User: The target is SecB, a protein-export chaperone from Lachnospiraceae, possibly just one domain of it. Where does the starting antibody Fv sit?

Target sequence: MRCEIEIQNTFDIQVKKSMNENRARVSLTLKVNAENKEAPFELEIKVVSDFKWEDMDENMVNSMLNVNAPALLLGYMRPIVSSITNSSALPVYNIPFINFKE

Starting Fv: VH: EVKLHQSGAELVNPGASVKISCKAPGYTGTDNDFEWVKQRPGHGLEWIGEINAKTGETNYNEKFKDKATFTADTSSNTAYMQLSSLTSDDSAVYYCAKVNLRYWGQGTTVTVSS VL: DIELTQSPSSMYASLGERVTITCKASQDVLNFVNWFQQKPGKSPKTLIYHASRLMDGVPSRFSGSGSGQDYSLIISSLEFEDMGIYYCLQSVNEPNTFGGGTKLELK

Backbone model:
């Protein structure tokens, strides 16, 4: 018999870089598994966005996609998680990386 | 955790077409993509492309653009790959996969008669 | 296309031995590397995703490490059931690409 609540949070990041354009699609998936005797629930929320850039070197692009983009998507995910009752993906937007324009 | 079931082996004549199916029954996650991979004896693995079974959006490896055609049935969570104008080079085991190539189907062997 | 170079292409190892298989990418793949095992006549079974994350049900003797262009799969103590072919793949730059494989055989 188990009398404890377990809440497990896992984040899964996916980055898909375009073959032909300076564009990538980044997704952040949160999976929440909570087990308790009163109200067990599961939640899976995925936020996806497209990112475009111009005239940035590859290392800078890769750093931004691996670090900055997931952090931005987490920020969008927080209010969705707060609501809980309606887990829908945010609309896909092209978010310019203005700091990296020449 | 994700189970993928592919259609059975095919023995076909050169120039024919074949259609392979892949099902993910009971899958309730947020991943809508089905990916396809070719494995030939002695040639390793090659990514053919993918389809979003919810939207129908496809993405093909340029190498297979004129060989493979993806379709999907959203209601049954089933993806299809049609291979056309078959030659001996198309004899291979074909896999479907989900969740960024983490879960693999059992494979479908296609044999093009010589 | 990103090339993945696995080393070694084949190896013999003894039970209980620590085994390391490497995968070198032609450019940074942002830790989006999977490792999978394939036994003769069987479908791939993923062991590791995102460079170091263990799939559910995979024994803890398997681990993955690396970053940038250089990744490794480690089997801390080889068991008989670990014989087979091991592959890396990258899933960030389309087309997704695979290493050439490493055949692991019992010594």
């Amino acid at each position: 018999m188990r009398c404890e609540i377990e809440i497990q949070n896992t984040f899964d990041i996916q980055v898909k870089k375009s073959m032909n354009e300076n564009r990538a699609r980044v997704s952040l998936t949160l999976k929440v598994n909570a087990e308790n005797k009163e109200a067990p629930f599961e939640l899976e929320i995925k936020v996806v966005s497209d990112f475009k850039w111009e005239d940035m070197d590859e290392n800078m692009v890769n750093s931004m996609l691996n670090v900055n983009a997931p952090a931005l998507l987490l920020g969008y995910m927080r209010p969705i998680v707060s609501s809980i009752t309606n887990s829908s993906a945010l609309p896909v937007y092209n978010i310019p990386f203005i700091n990296f324009k020449e | 955790e994700v189970k993928l079931h592919q259609s059975g082996a095919e023995l076909v004549n050169p120039g024919a077409s074949v259609k392979i199916s892949c099902k993910a029954p009971g899958y309730t996650g947020t991943d809508n993509d089905f990916e396809w991979v070719k494995q030939r004896p002695g040639h390793g693995l090659e990514w053919i492309g993918e389809i979003n079974a919810k939207t129908g959006e496809t993405n093909y490896n340029e190498k297979f653009k004129d060989k493979a055609t993806f379709t999907a049935d959203t209601s049954s969570n089933t993806a299809y790959m049609q291979l056309s104008s078959l030659t001996s080079d198309d004899s291979a085991v074909y896999y479907c996969a989900k969740v960024n190539l983490r879960y693999w189907g059992q494979g479908t062997t296609v044999t093009v008669s010589s | 296309d990103i090339e993945l170079t696995q080393s070694p292409s084949s190896m013999y190892a003894s039970l209980g031995e620590r085994v390391t298989i490497t995968c070198k990418a032609s450019q940074d793949v942002l830790n989006f590397v999977n490792w999978f095992q394939q036994k003769p006549g069987k479908s791939p079974k993923t062991l590791i995703y995102h460079a170091s994350r263990l799939m559910d049900g995979v024994p803890s003797r398997f681990s993955g490490s690396g970053s940038g262009q250089d990744y490794s799969l480690i089997i801390s103590s080889l068991e008989f059931e670990d014989m087979g072919i091991y592959y890396c793949l990258q899933s960030v730059n389309e087309p997704n690409t695979f290493g050439g494989g490493t055949k692991l055989e019992l010594k």

Expert: It lies across several strands, notably the stretch from F11 to K17, and reaches a helix around N62. Numbering is sequential along each chain; HC and LC mark antibody heavy- and light-chain residues, and unmarked residues are the target's. All structures and binding outcomes here are computational predictions, not measurements.

User: The first trial pairs LC L30T with LC Y49L. The CDR-L1 leucine rests on N62, and the framework tyrosine grazes D12. What happens?

Expert: Computed binding goes down sharply. No reliable pose emerges, so neither replacement can be singled out. The starting design remains the incumbent, the best so far.

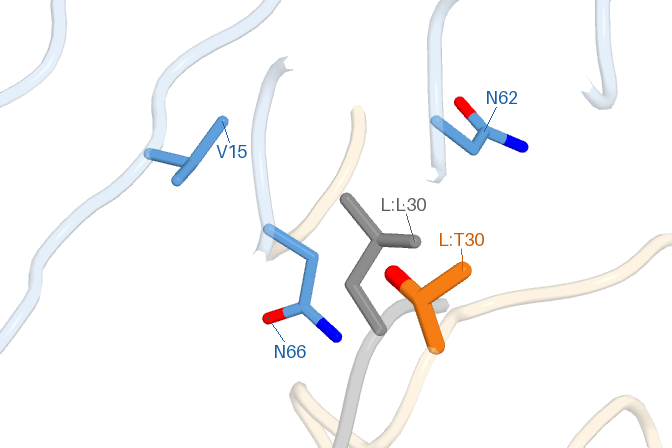
LC L30T is overlaid on the earlier pose near V15, N62 and N66, with the old side chain gray, the new one orange and target residues blue. These views use one predicted model apiece and draw its polar contacts as dashes; the text goes by what most predictions agree on, which may be fewer bonds.

User: What about HC K54Q with LC N93F? The CDR-H2 lysine has no lasting contact, and the CDR-L3 asparagine only brushes K17.

Expert: This is a better predicted binder and becomes the incumbent. HC Q54 makes no stable contact, while LC F93 lies against K17, S18 and M19. LC L30 and LC F32 gain N66 contacts, though HC E57 loses its salt bridge to R25. The ring may help by covering nonpolar parts of the lysine and methionine.

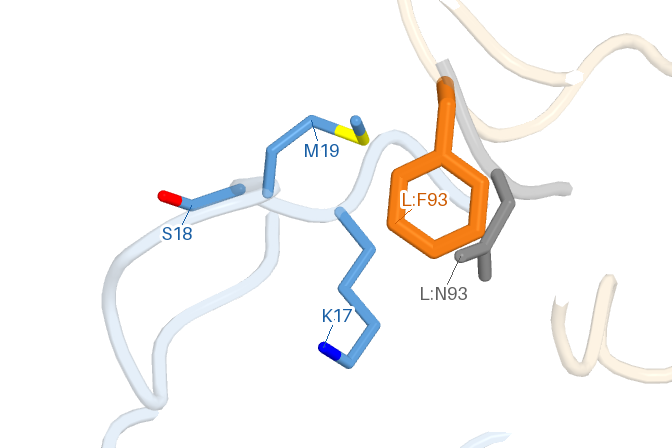
LC N93F is shown with K17, S18 and M19.

User: Next come LC N31E and LC Y49S, whose original residues skim N62 and D12 respectively.

Expert: The result is a far poorer predicted binder with no trustworthy pose, so the incumbent stays. Both trials replacing LC Y49 fare badly, hinting at a structural role, but neither isolates it.

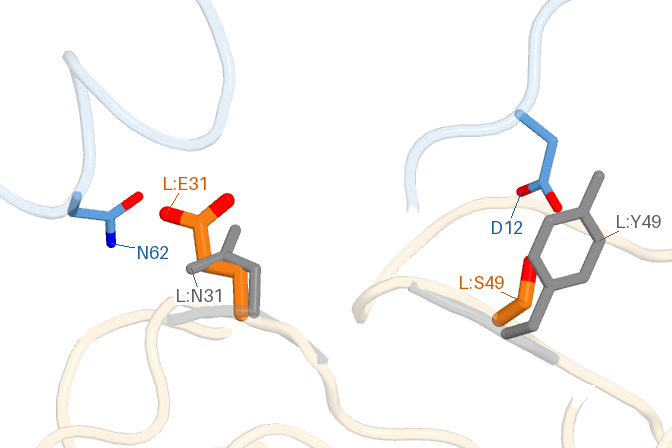
LC Y49S and LC N31E are overlaid on the earlier pose beside D12 and N62.

User: And LC H50L? This CDR-L2 histidine hydrogen-bonds to N66.

Expert: Computed binding goes down, and the histidine stays. Leucine only grazes I13, and LC F32 also loses N66. The likely cost is the hydrogen bond, which a hydrocarbon side chain cannot make.

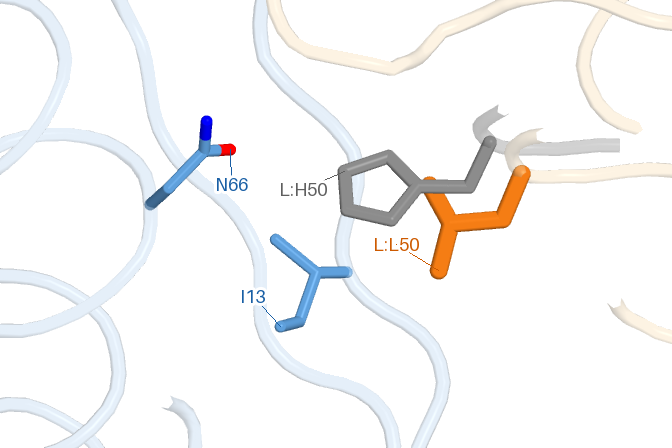
LC H50L appears with I13 and N66.

User: Consider LC L30P with LC F32W. The leucine touches N62 and hydrogen-bonds to N66 through its backbone; the phenylalanine covers I13, Q14, V15 and N66.

Expert: Predicted binding falls steeply, leaving the incumbent in place. Both new residues lose N66 while keeping their other contacts. Proline's rigidity or tryptophan's bulk may disturb CDR-L1.

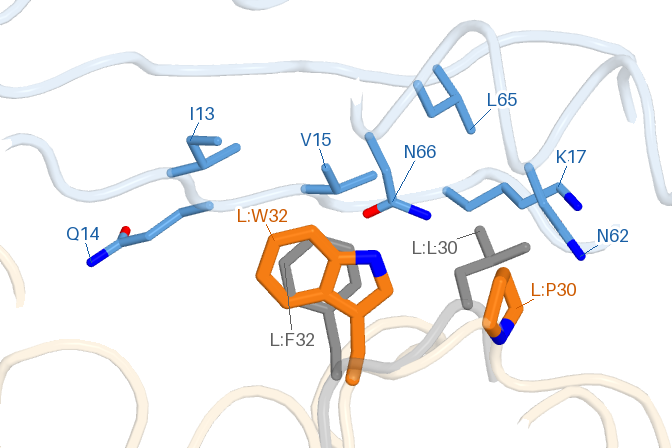
LC F32W and LC L30P are shown with I13, Q14, V15, N62 and N66.

User: How do HC T30V and HC D31E fare in CDR-H1? The threonine packs against E44 and K46 and hydrogen-bonds to E44; the aspartate hardly reaches Q14.

Expert: Computed binding goes up, and both are carried forward. Valine keeps the packing without the hydrogen bonds. Glutamate forms a salt bridge with K46 and hydrogen-bonds to Q14 and T29, despite approaching the similarly charged D12. These links plausibly help, though the replacements share the credit.

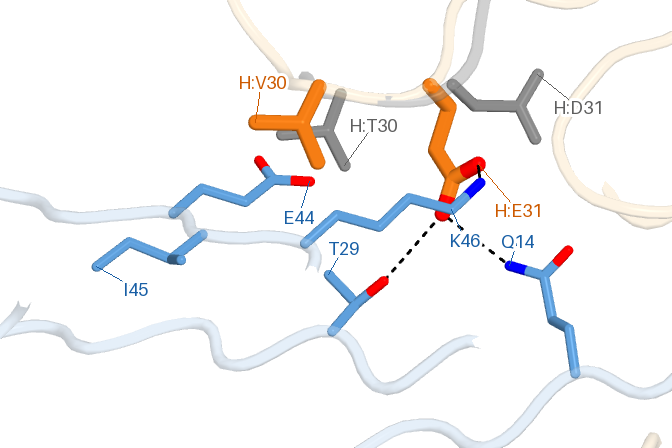
HC T30V and HC D31E appear among Q14, T29, E44, I45 and K46.

User: What if HC E31V replaces that glutamate, the partner of K46, Q14 and T29?

Expert: That makes a much poorer predicted binder, so glutamate stays. Valine holds no lasting contact, and LC R53 loses its hydrogen bond to the F11 backbone. This polar patch apparently favors an acid.

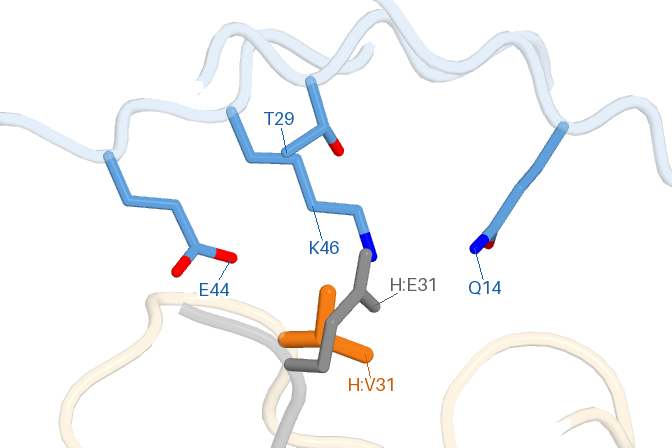
HC E31V is shown with Q14, T29, E44 and K46.

User: LC D28S changes a CDR-L1 aspartate lying near another acid, E58. What follows?

Expert: Computed binding is about level, and the incumbent stands. Serine touches and hydrogen-bonds to E58. The chemistry looks friendlier, and the contacts do not explain the lack of gain.

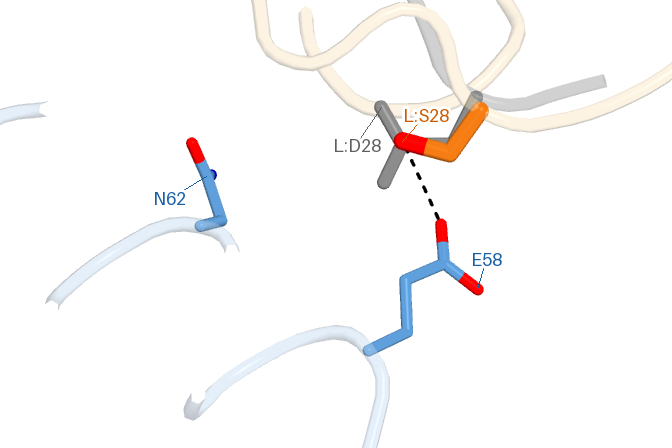
LC D28S appears beside E58 and N62.

User: What does LC F93N do, removing the ring from K17, S18 and M19?

Expert: Predicted binding weakens, so phenylalanine is kept. Asparagine merely brushes K17, and LC I2 loses M19, although the HC E57 bridge to R25 returns. This lone reversal supports the ring's contribution to the earlier gain.

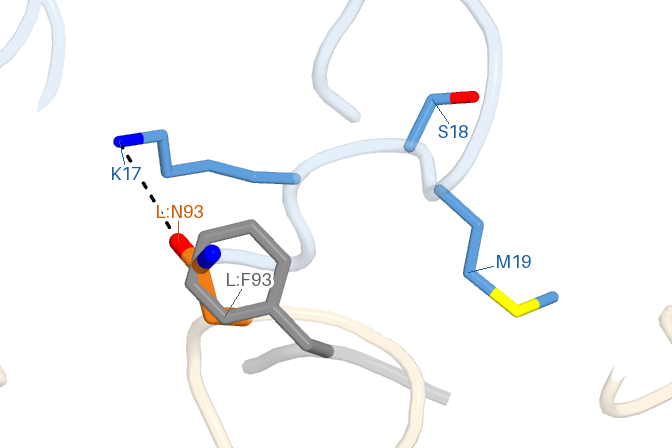
LC F93N is shown against K17, S18 and M19.

User: Now take HC V30I with LC F93L. The valine touches E44 and K46; the phenylalanine touches K17, S18 and M19.

Expert: Computed binding goes down a long way, and neither is kept. Isoleucine adds I45, but neighboring HC E31 loses its Q14 hydrogen bond and K46 packing. Leucine retains K17 and M19 but not S18. Either crowding in CDR-H1 or the missing ring could be responsible.

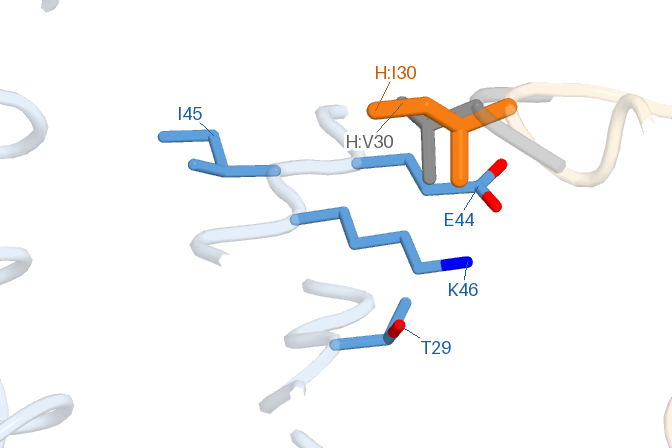
HC V30I appears with T29, E44, I45 and K46.

User: And LC R53V, where the CDR-L2 arginine hydrogen-bonds to the F11 backbone?

Expert: Predicted binding hardly moves, and the incumbent remains. Valine makes no stable contact, suggesting that this hydrogen bond contributes little.

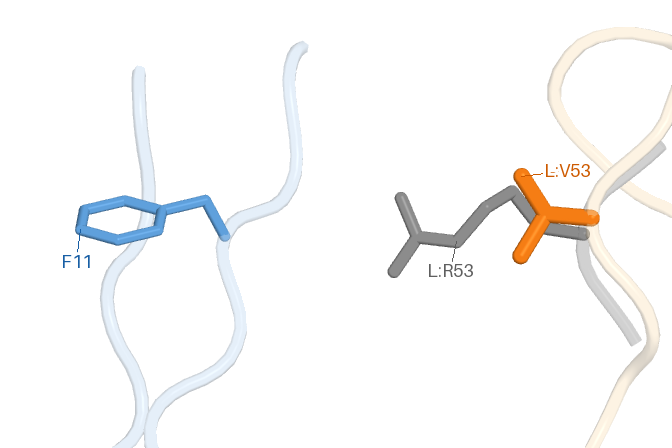
LC R53V is shown near F11.

User: What about LC V92F in CDR-L3? The valine touches V15 and pairs backbone to backbone with K17.

Expert: It yields a better predicted binder, the new incumbent. Phenylalanine keeps both interactions and also packs against K17, N62 and L65, while HC E57 regains R25. The larger side chain probably fills space between strand and helix.

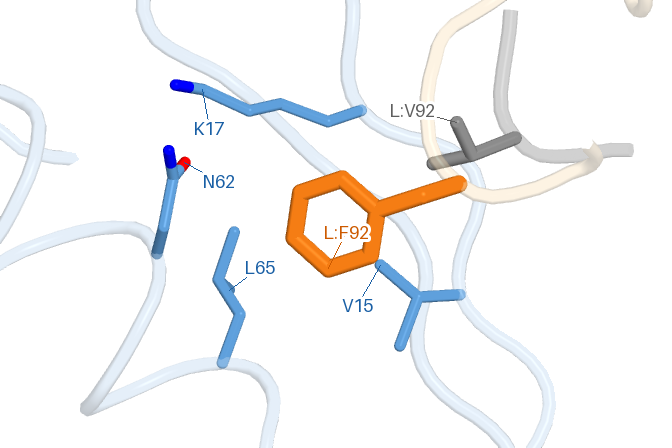
LC V92F sits among V15, K17, N62 and L65.

User: HC N100L and HC R102K alter CDR-H3. The asparagine touches Q14 and hydrogen-bonds to K16, and the arginine forms a salt bridge with D12. What is the result?

Expert: Computed binding goes down, so both originals stay. Leucine keeps Q14 but cannot hydrogen-bond to K16, and lysine, though still positive, does not hold D12. Either lost polar link may matter.

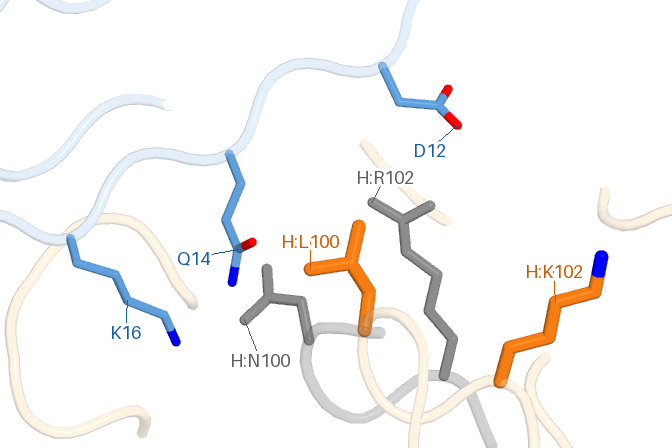
HC N100L and HC R102K are shown with D12, Q14 and K16.

User: How about LC F32Q with LC P95Q? The phenylalanine now covers I13 and V15, while the CDR-L3 proline has no lasting contact.

Expert: The prediction is much the same, and the incumbent holds. LC Q32 touches Q14 and V15 and hydrogen-bonds to the V15 backbone, perhaps compensating for the ring. LC Q95 makes no stable contact.

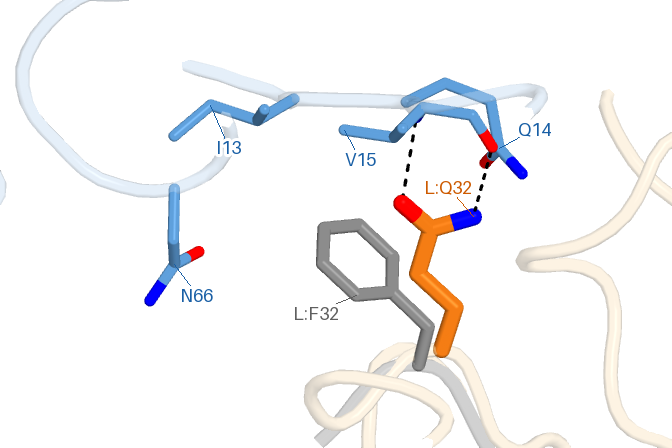
LC F32Q appears with I13, Q14, V15 and N66.

User: LC F92L replaces the ring that spans V15, K17, N62 and L65. How does it fare?

Expert: It is a poorer predicted binder and is dropped. Leucine keeps V15, K17 and the backbone pairing but loses N62 and L65. Like valine, it seems too small to reach the helix.

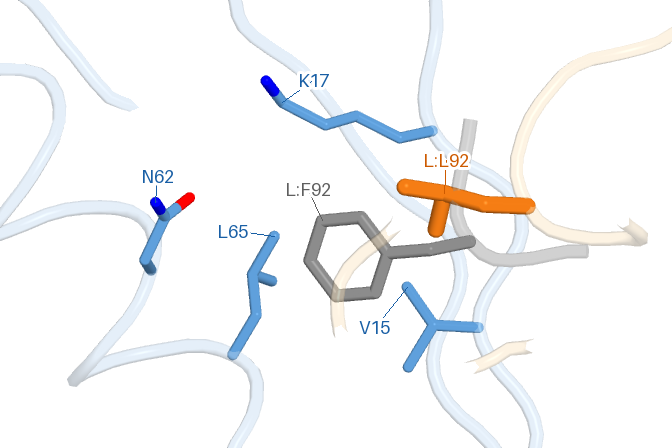
LC F92L is shown with V15, K17, N62 and L65.

User: And HC E31D with LC R53H? The glutamate engages K46 and Q14 near D12, and the arginine bonds to the F11 backbone.

Expert: Computed binding is essentially unchanged, so the incumbent stays. Aspartate preserves the K46 salt bridge but loses Q14, while histidine has no lasting contact. Given valine's result at HC position 31, charge probably matters more there than length.

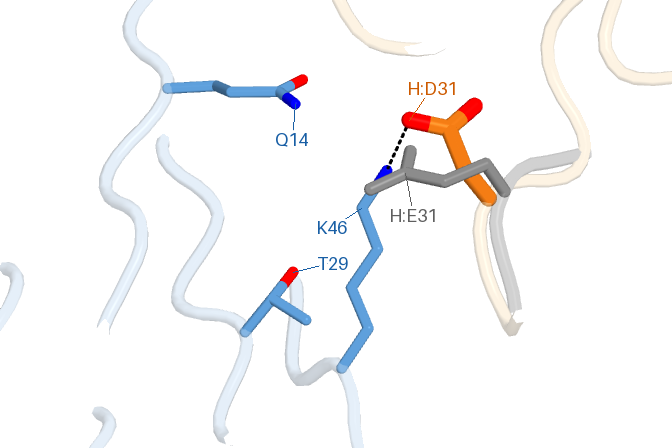
HC E31D appears with Q14, T29 and K46.

User: Which design comes out best overall?

Expert: The one carrying HC T30V, HC D31E, HC K54Q, LC V92F and LC N93F. It is a far better predicted binder than the start, with a confidently modelled interface.

Final Fv: VH: EVKLHQSGAELVNPGASVKISCKAPGYTGVENDFEWVKQRPGHGLEWIGEINAQTGETNYNEKFKDKATFTADTSSNTAYMQLSSLTSDDSAVYYCAKVNLRYWGQGTTVTVSS VL: DIELTQSPSSMYASLGERVTITCKASQDVLNFVNWFQQKPGKSPKTLIYHASRLMDGVPSRFSGSGSGQDYSLIISSLEFEDMGIYYCLQSFFEPNTFGGGTKLELK

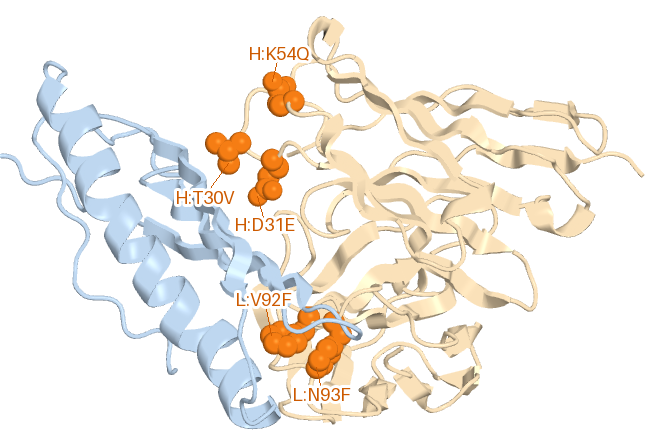
The final complex shows the target in pale blue and the binder in pale orange, with side chains that differ from the start as orange spheres.

User: What does this target want from a binder?

Expert: The predictions favor aromatic rings at LC positions 92 and 93, one bridging V15 to N62 and L65, the other covering K17 and M19. They also favor an acid at HC position 31 facing K46, and a hydrogen-bonding side chain at LC position 50, where histidine can meet N66.

On evidence from paired replacements only, they favor keeping HC V30 against E44, HC N100 at K16, HC R102 at D12, LC L30 against the helix and LC Y49 in the framework. LC positions 28 and 53 look tolerant, and LC position 32 appears to accept glutamine. They argue against smaller side chains in place of the two CDR-L3 rings, and against hydrocarbon side chains where K46 and N66 have polar partners.